The target is a bacterial winged helix-turn-helix domain-containing protein.

Target sequence: MLHRITGRATKCGPSAISAIAGVPTHEAAAIIRRLYHRRAVNGVYMDELAAALAELGWTPDYTLRHPKYRERHYARRQAEWERLFSSVPFDIRAVTLGRFLDAAPPGTWAISASDHFVAYGDGHVADSGAWFSRRATPWSRANPDHGRTALRRVREAVRFVRISRRVEG

Starting minibinder: SEQEKLNKEKLKVAKGFADILIEDIDYYIKNPGDKEYLSELVAALEKVVDTLKKLFEETGDPAPLELIEKLLKFLQEVDEKRKKQ

In silico complex, binder last:
């Protein structure tokens, strides 16, 4: 179940962490800065996002990880194929965000498409507000606000599993 | 030779494409929610196999045969797993 994204930081990586772990985005960004000795969060790799989520009690389930950079790999291989084998295109591409979400994958996910992170869980999506809403909303291909975003190719998608966390102050 | 260099490049490209298709097919076998996309991935890998067969037939170069055998075994395993779903 996704949390409402809160906090003053607006970048997509901290926003996905906020949706999954329920911490404010500025706290999520601070974790990344501490772990990777950075002064600013201007872009996050999935592995960095996963490290921050692990601090917050969410571990990646790599047995269900969608391979990273898939859209780039397909585009490269398609071009190489077309050069060497035939004038007829070899017509397979990385899955779109819409197809991935329509499959209703179980669990809680961070999804990267077109250098942007989206959180998904239990039929709902949330992000920084760039593509969806900071409040988790139902995913629907029929929603006109989802139309363009649905066509983006999935780069990476990783499922996160809650581990038993004793958080007491 | 120039012909041998071209055949090696074709084999390398076909293998590279097969590798990413295998990874994605494995994911969709383990996460069965988009049977149509899985079918598209499988069809694409079958095209790679067919293209490798044609490369062997046209050149007489046996180099593609090992990859063809590996891919056919993989496709058979996928077919068996799909039947159980």
């Amino acid at each position: 179940m996704l949390h409402r994204i809160t906090g003053r930081a607006t970048k997509c990586g901290p926003s996905a962490i906020s949706a999954i772990a329920g911490v404010p985005t500025h706290e999520a960004a601070a974790i990344i800065r501490r772990l990777y000795h950075r002064r600013a969060v201007n872009g996050v790799y999935m592995d960095e996002l996963a490290a921050a989520l692990a601090e917050l009690g969410w571990t990646p389930d790599y047995t269900l990880r969608h391979p990273k950079y898939r859209e780039r790999h397909y585009a490269r291989r398609q071009a190489e194929w077309e050069r060497l084998f035939s004038s007829v295109p070899f017509d397979i591409r990385a899955v779109t965000l819409g197809r991935f979400l329509d499959a209703a994958p179980p669990g809680t996910w961070a999804i990267s498409a077109s250098d942007h992170f989206v959180a998904y869980g239990d039929g709902h999506v949330a992000d920084s507000g760039a593509w969806f809403s900071r409040r988790a909303t139902p995913w629907s291909r029929a929603n006109p606000d989802h139309g363009r975003t649905a066509l983006r190719r999935v780069r990476e998608a990783v499922r996160f599993v809650r581990i038993s966390r004793r958080v007491e102050g | 030779s120039e012909q041998e260099k071209l055949n090696k490049e074709k084999l390398k490209v076909a293998k590279g494409f097969a590798d990413i298709l295998i990874e994605d097919i494995d994911y969709y076998i383990k996460n069965p929610g988009d049977k149509e996309y899985l079918s598209e991935l499988v069809a694409a890998l079958e095209k790679v196999v067919d293209t490798l067969k044609k490369l062997f037939e046209e050149t007489g170069d046996p180099a593609p045969l090992e990859l063809i055998e590996k891919l056919l075994k993989f496709l058979q395993e996928v077919d068996e797993k799909r039947k159980k779903q």

All structures and outcomes here are computed predictions, not laboratory measurements.

## Mutant 1

The binder mutant Y28H + D34E + A44L binds about as well as the template, the best design so far (here the starting one). True or false?

Prediction: False; it binds far worse, with no reliable pose. In the template, Y28 rests on target H66, loop residue D34 pairs with target R99, and A44 grazes target F90 and I92. Glutamate keeps the charge, so the smaller ring at 28 or crowding at 44 may matter more.

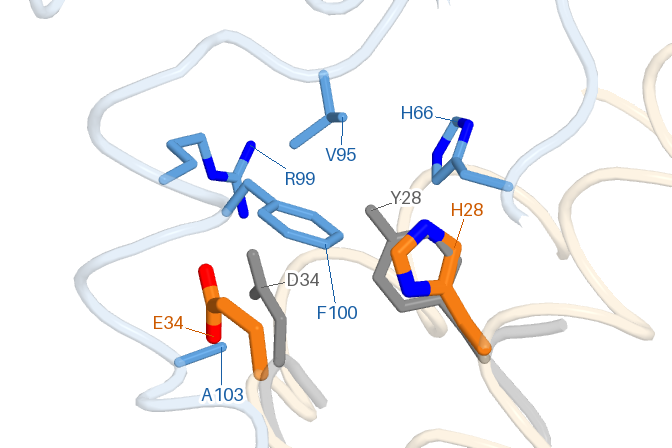
D34E and Y28H, overlaid on the template's pose near target H66 and R99, with old side chains gray, new ones orange and target residues blue. In every panel, a dashed line is a polar contact in that particular model; the text follows the consensus of the predictions, so the two can differ.

## Mutant 2

How should G16F + T51I + P64V compare with the template?

Prediction: Binding is likely much improved, and this becomes the template. In helix 1, G16 hardly reaches target R77, whereas phenylalanine lies against target E71, Y74 and R77. In helix 2, isoleucine keeps threonine's contacts with target W81 and F85 and probably suits those rings better. V64, in helix 3, makes no lasting contact. The added nonpolar packing plausibly explains the gain.

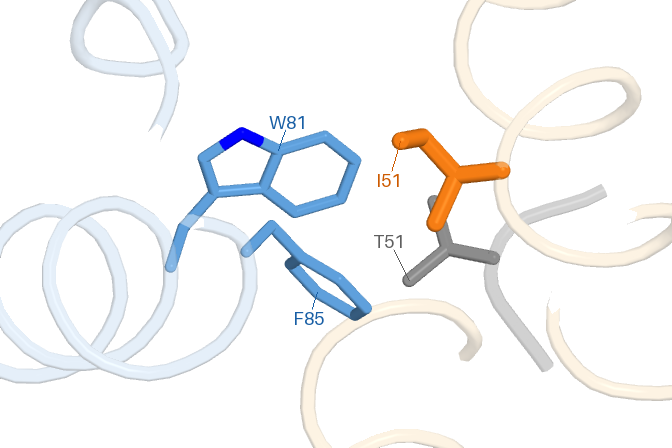
T51I beside target W81 and F85.

## Mutant 3

What is the likely effect of V13G + L21I + L41A?

Prediction: A large loss of binding, with no dependable pose. In the template, V13 sits against target E80, W81 and L84, L21 meets target F90 and I92, and L41 brushes that same I92. The mutations remove or reshape nonpolar surface, and glycine may also loosen helix 1.

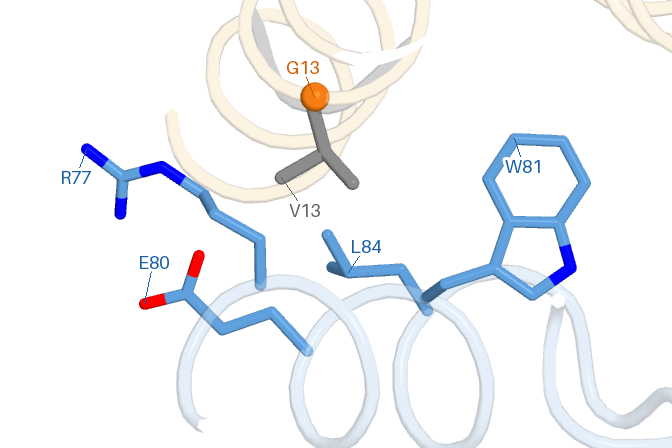
V13G, overlaid on the template's pose near target E80, W81 and L84.

## Mutant 4

Does F16L + I20M improve affinity?

Prediction: No, affinity drops sharply. Leucine keeps target R77 but loses the ring's contacts with target E71 and Y74. One turn along the helix, methionine retains I20's contacts with target P67 and Y74 but loses E71 and I92. Hydrophobicity alone seems insufficient here; shape probably matters too.

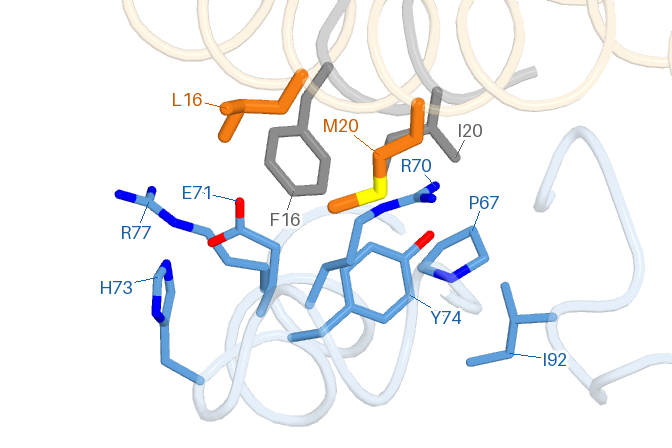
F16L and I20M near target P67, E71, Y74, R77 and I92.

## Mutant 5

True or false: L6H + K12R + D24S strengthens binding.

Prediction: False; binding gets much weaker. Histidine only grazes target L84, where L6 packed. Arginine at 12 leaves a positive charge near target R77, as lysine did. Serine gives up D24's salt bridge to target R70 and just brushes target H66. The lost charge pair is a plausible cause, though it is not tested alone.

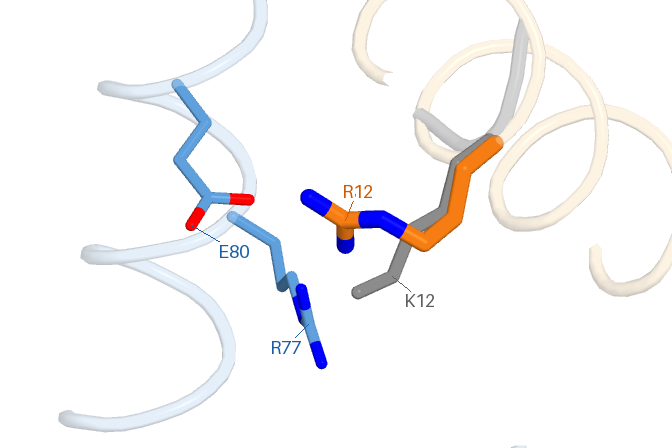
K12R near target R77 and E80, with the template overlaid on the new pose.

## Mutant 6

F16E + I20D + I51S leaves binding about the same. True or false?

Prediction: False; the mutant binds far worse. E16 forms a salt bridge with target R77, and D20 with target R70 and R77. However, position 16 loses target E71 and Y74 and sits near the like charge of target E80, while position 20 loses target P67, E71 and I92. Serine offers target W81 and F85 less nonpolar surface than isoleucine. The new charge pairs apparently cannot repay the lost packing.

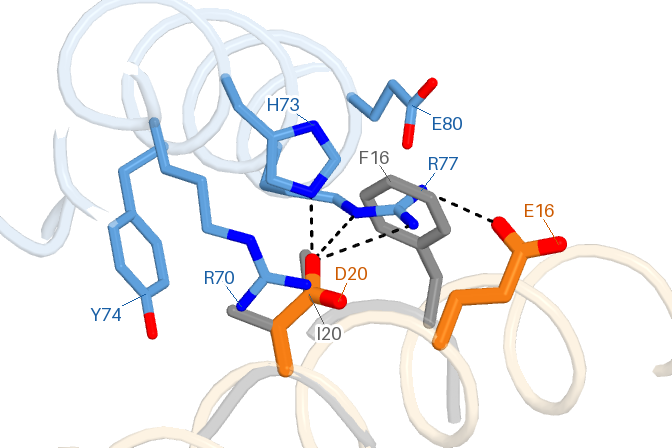
F16E and I20D near target R70, Y74, R77 and E80, with the template overlaid on the new pose.

## Mutant 7

What outcome is expected for L11F + F16Y + D34I?

Prediction: Binding is likely improved, and this becomes the template. Tyrosine keeps a ring against target Y74 and R77 and adds a hydrogen bond to the Y74 backbone. Isoleucine trades D34's salt bridge with target R99 for nonpolar contact with target L64 and F100. Binder Y28 also gains contact with target Y62 and hydrogen bonds to the backbone of target T63 and R65, so the loop region may be better seated. Position 11 has no steady contact before or after.

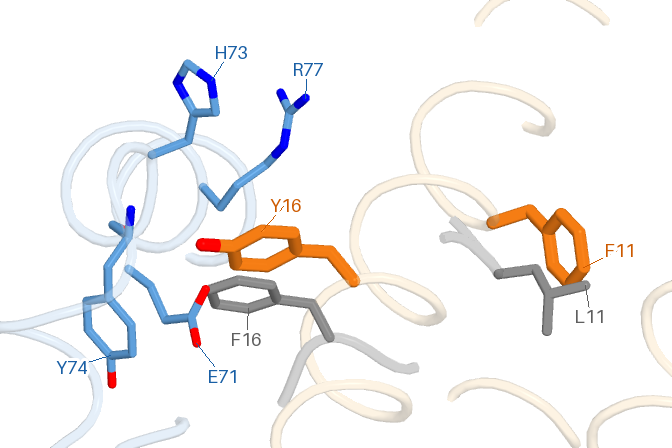
F16Y, introduced with L11F, near target Y74 and R77.

## Mutant 8

What is Y16R + Y28F likely to do?

Prediction: Binding suffers a large loss, and no trustworthy pose emerges. Arginine replaces the ring on target Y74 and R77, and would bring a positive charge close to R77. Phenylalanine keeps the ring at 28 but lacks the hydroxyl for hydrogen bonding to the backbone of target T63 and R65. Either mutation could be responsible.

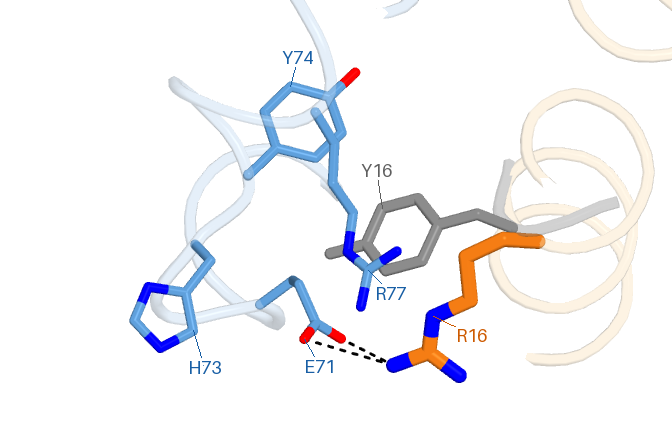
Y16R near target H73, Y74 and R77.

## Mutant 9

Does affinity rise with Y16E + I34D + I51S?

Prediction: No, it falls steeply, and the pose shifts. Glutamate loses tyrosine's hold on target Y74 and R77. D34 regains the salt bridge to target R99 but leaves target L64 and F100. Serine keeps target F85 and hydrogen bonds to target S87, but loses target W81 and V88. Again, polar contacts seem a poor substitute for packing.

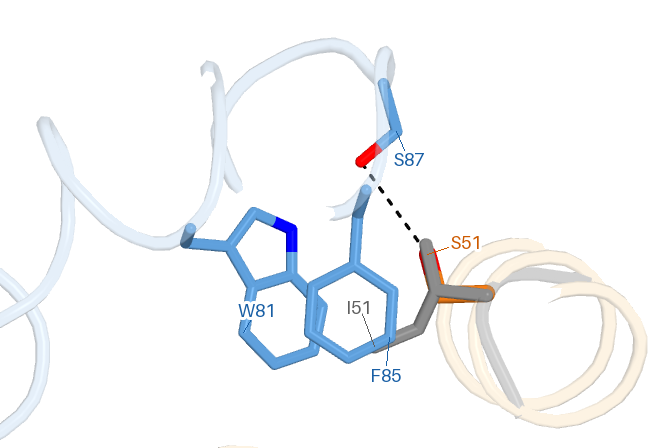
I51S near target W81, F85 and S87, with the template overlaid on the new pose.

## Mutant 10

True or false: Y28A + I51S tightens binding.

Prediction: False; binding is much weaker. Alanine only skims target Y62, losing tyrosine's packing on target L64 and its hydrogen bonds to the target backbone. Serine still meets target W81 and F85 but no longer reaches V88. Both sites probably need the larger side chain.

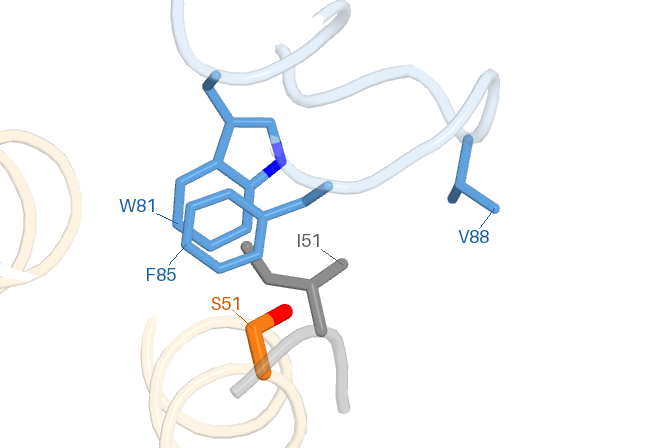
I51S beside target W81, F85 and V88.

## Mutant 11

K10R + V13T + A44N binds about as well as the template. True or false?

Prediction: False; it binds far worse, and no convincing pose is found. In the template, K10 lies on target L84 and F85, V13 on target E80, W81 and L84, and A44 on target F90. Threonine and asparagine would put polar groups against largely nonpolar surfaces, which may cost more than exchanging one long basic side chain for another.

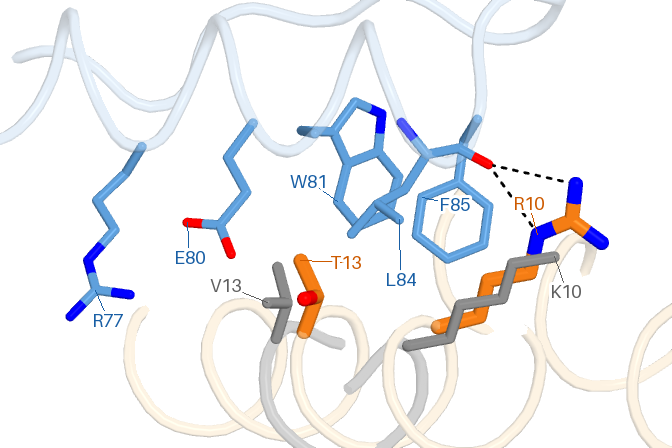
V13T and K10R near target W81, L84 and F85.

## Mutant 12

How should G33D + I51S + A63V fare against the template?

Prediction: Binding is likely much impaired. Loop residue G33 grazes target Y62, whereas D33 makes a backbone hydrogen bond to target R99. Serine again loses target V88, and position 63 in helix 3 has no steady contact either way. Binder Y16 also loses its grip on target Y74, which the mutated residues' own contacts do not explain.

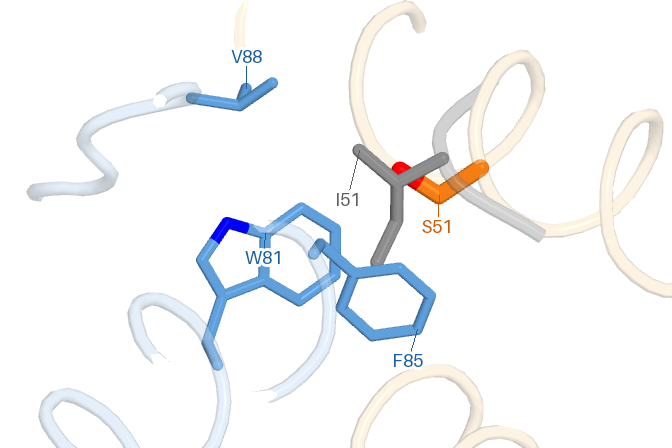
I51S next to target W81, F85 and V88.

## Mutant 13

What is the likely result of N31F + I34L + E40D?

Prediction: A large loss of binding. N31 packs and makes a backbone hydrogen bond with target Y62, but F31 lies on target A104 and P105 instead. Position 34 moves from target L64 and F100 to R99 and A103. The shorter D40 loses E40's salt bridge to target R93. The loop seems to settle differently, and binder Y16 again loses target Y74.

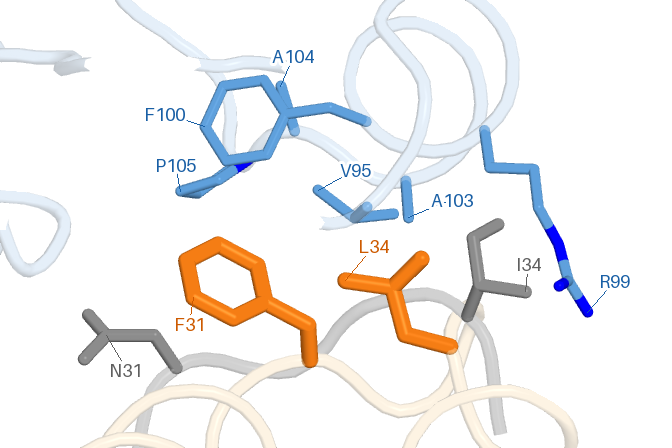
N31F and I34L near target R99, F100, A103 and P105, with the template overlaid on the new pose.

## Mutant 14

Does Y16W + G33A improve affinity?

Prediction: Yes, affinity improves, and this becomes the template. Tryptophan gives up tyrosine's hydrogen bond to the target backbone but spreads across target E71, H73, Y74 and R77. Alanine turns glycine's glancing contact with target Y62 into packing against Y62 and W109. Both add contact surface, so either or both may account for the gain.

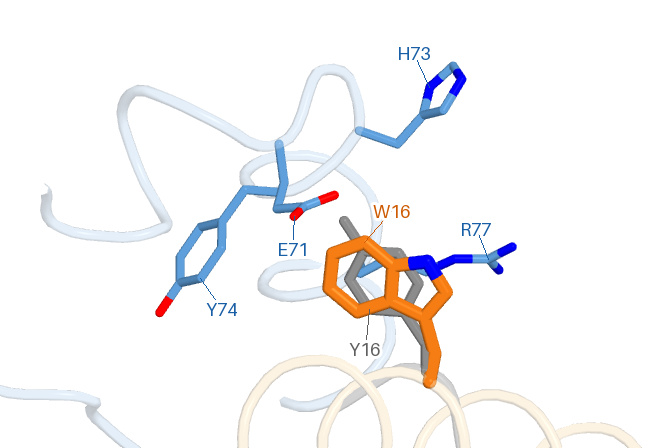
Y16W beside target E71, H73, Y74 and R77.

## Mutant 15

True or false: I20G + Y28M + Y37N gives stronger binding.

Prediction: False; binding is much weaker, with no credible pose. Glycine removes the side chain lying on target E71 and Y74. Methionine cannot reproduce Y28's ring and hydroxyl along the target's Y62 to R65 strand, and asparagine replaces another ring resting on target L64. The combined loss of packing is a likely cause.

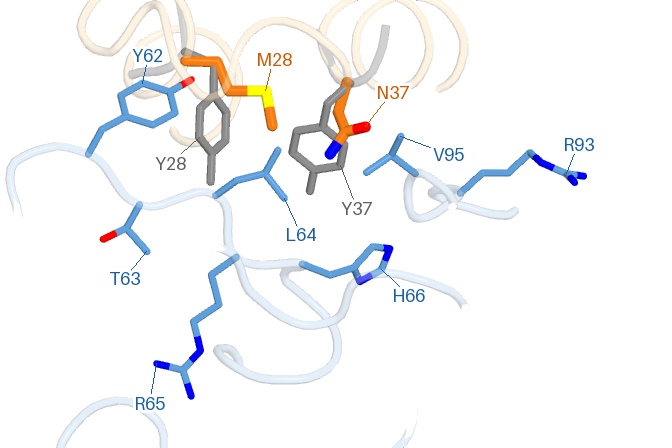
Y28M and Y37N, overlaid on the template's pose near target Y62, T63, L64 and R65.

## What the target wants

The best design is mutant 14, which carries L11F + G16W + G33A + D34I + T51I + P64V relative to the start. It is predicted to bind far better than the starting design, with a confidently modelled interface.

Final sequence: SEQEKLNKEKFKVAKWFADILIEDIDYYIKNPAIKEYLSELVAALEKVVDILKKLFEETGDPAVLELIEKLLKFLQEVDEKRKKQ

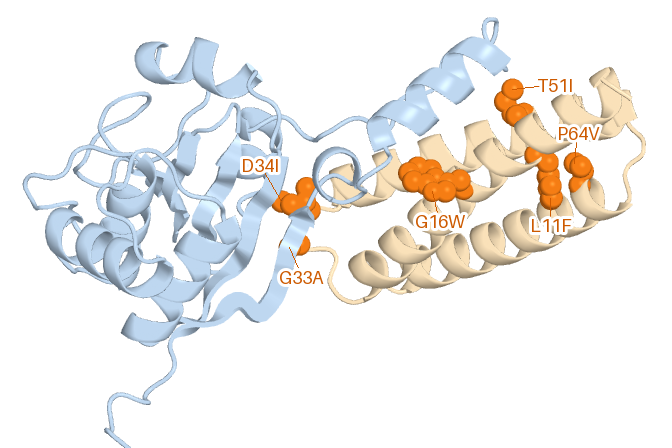
The final complex, with the target pale blue, the binder pale orange and side chains that differ from the start as orange spheres.

Because the mutations come in groups, preferences at single positions remain inferences. Along the target helix bearing Y74 and R77, the predictions favor a broad aromatic ring at binder position 16, tryptophan in the best design, supported by F17 and I20. Around target W81, L84, F85 and F90, they favor nonpolar side chains: binder V13, V48 and I51, with a small alanine at 44.

At the target's Y62 to R65 strand, the predictions favor keeping binder Y28, with both ring and hydroxyl, along with N31 and Y37. In the binder's loop, they favor alanine at 33 against target Y62 and W109, and isoleucine at 34 against target L64 and F100. Binder E9 and D24 provide salt bridges to target R83 and R70.

The predictions argue against charges at binder positions 16 and 20, serine at 51, glycine or threonine at 13, and replacing Y28. Although the target displays many arginines, trading close packing for a salt bridge to one of them is consistently disfavored in these models.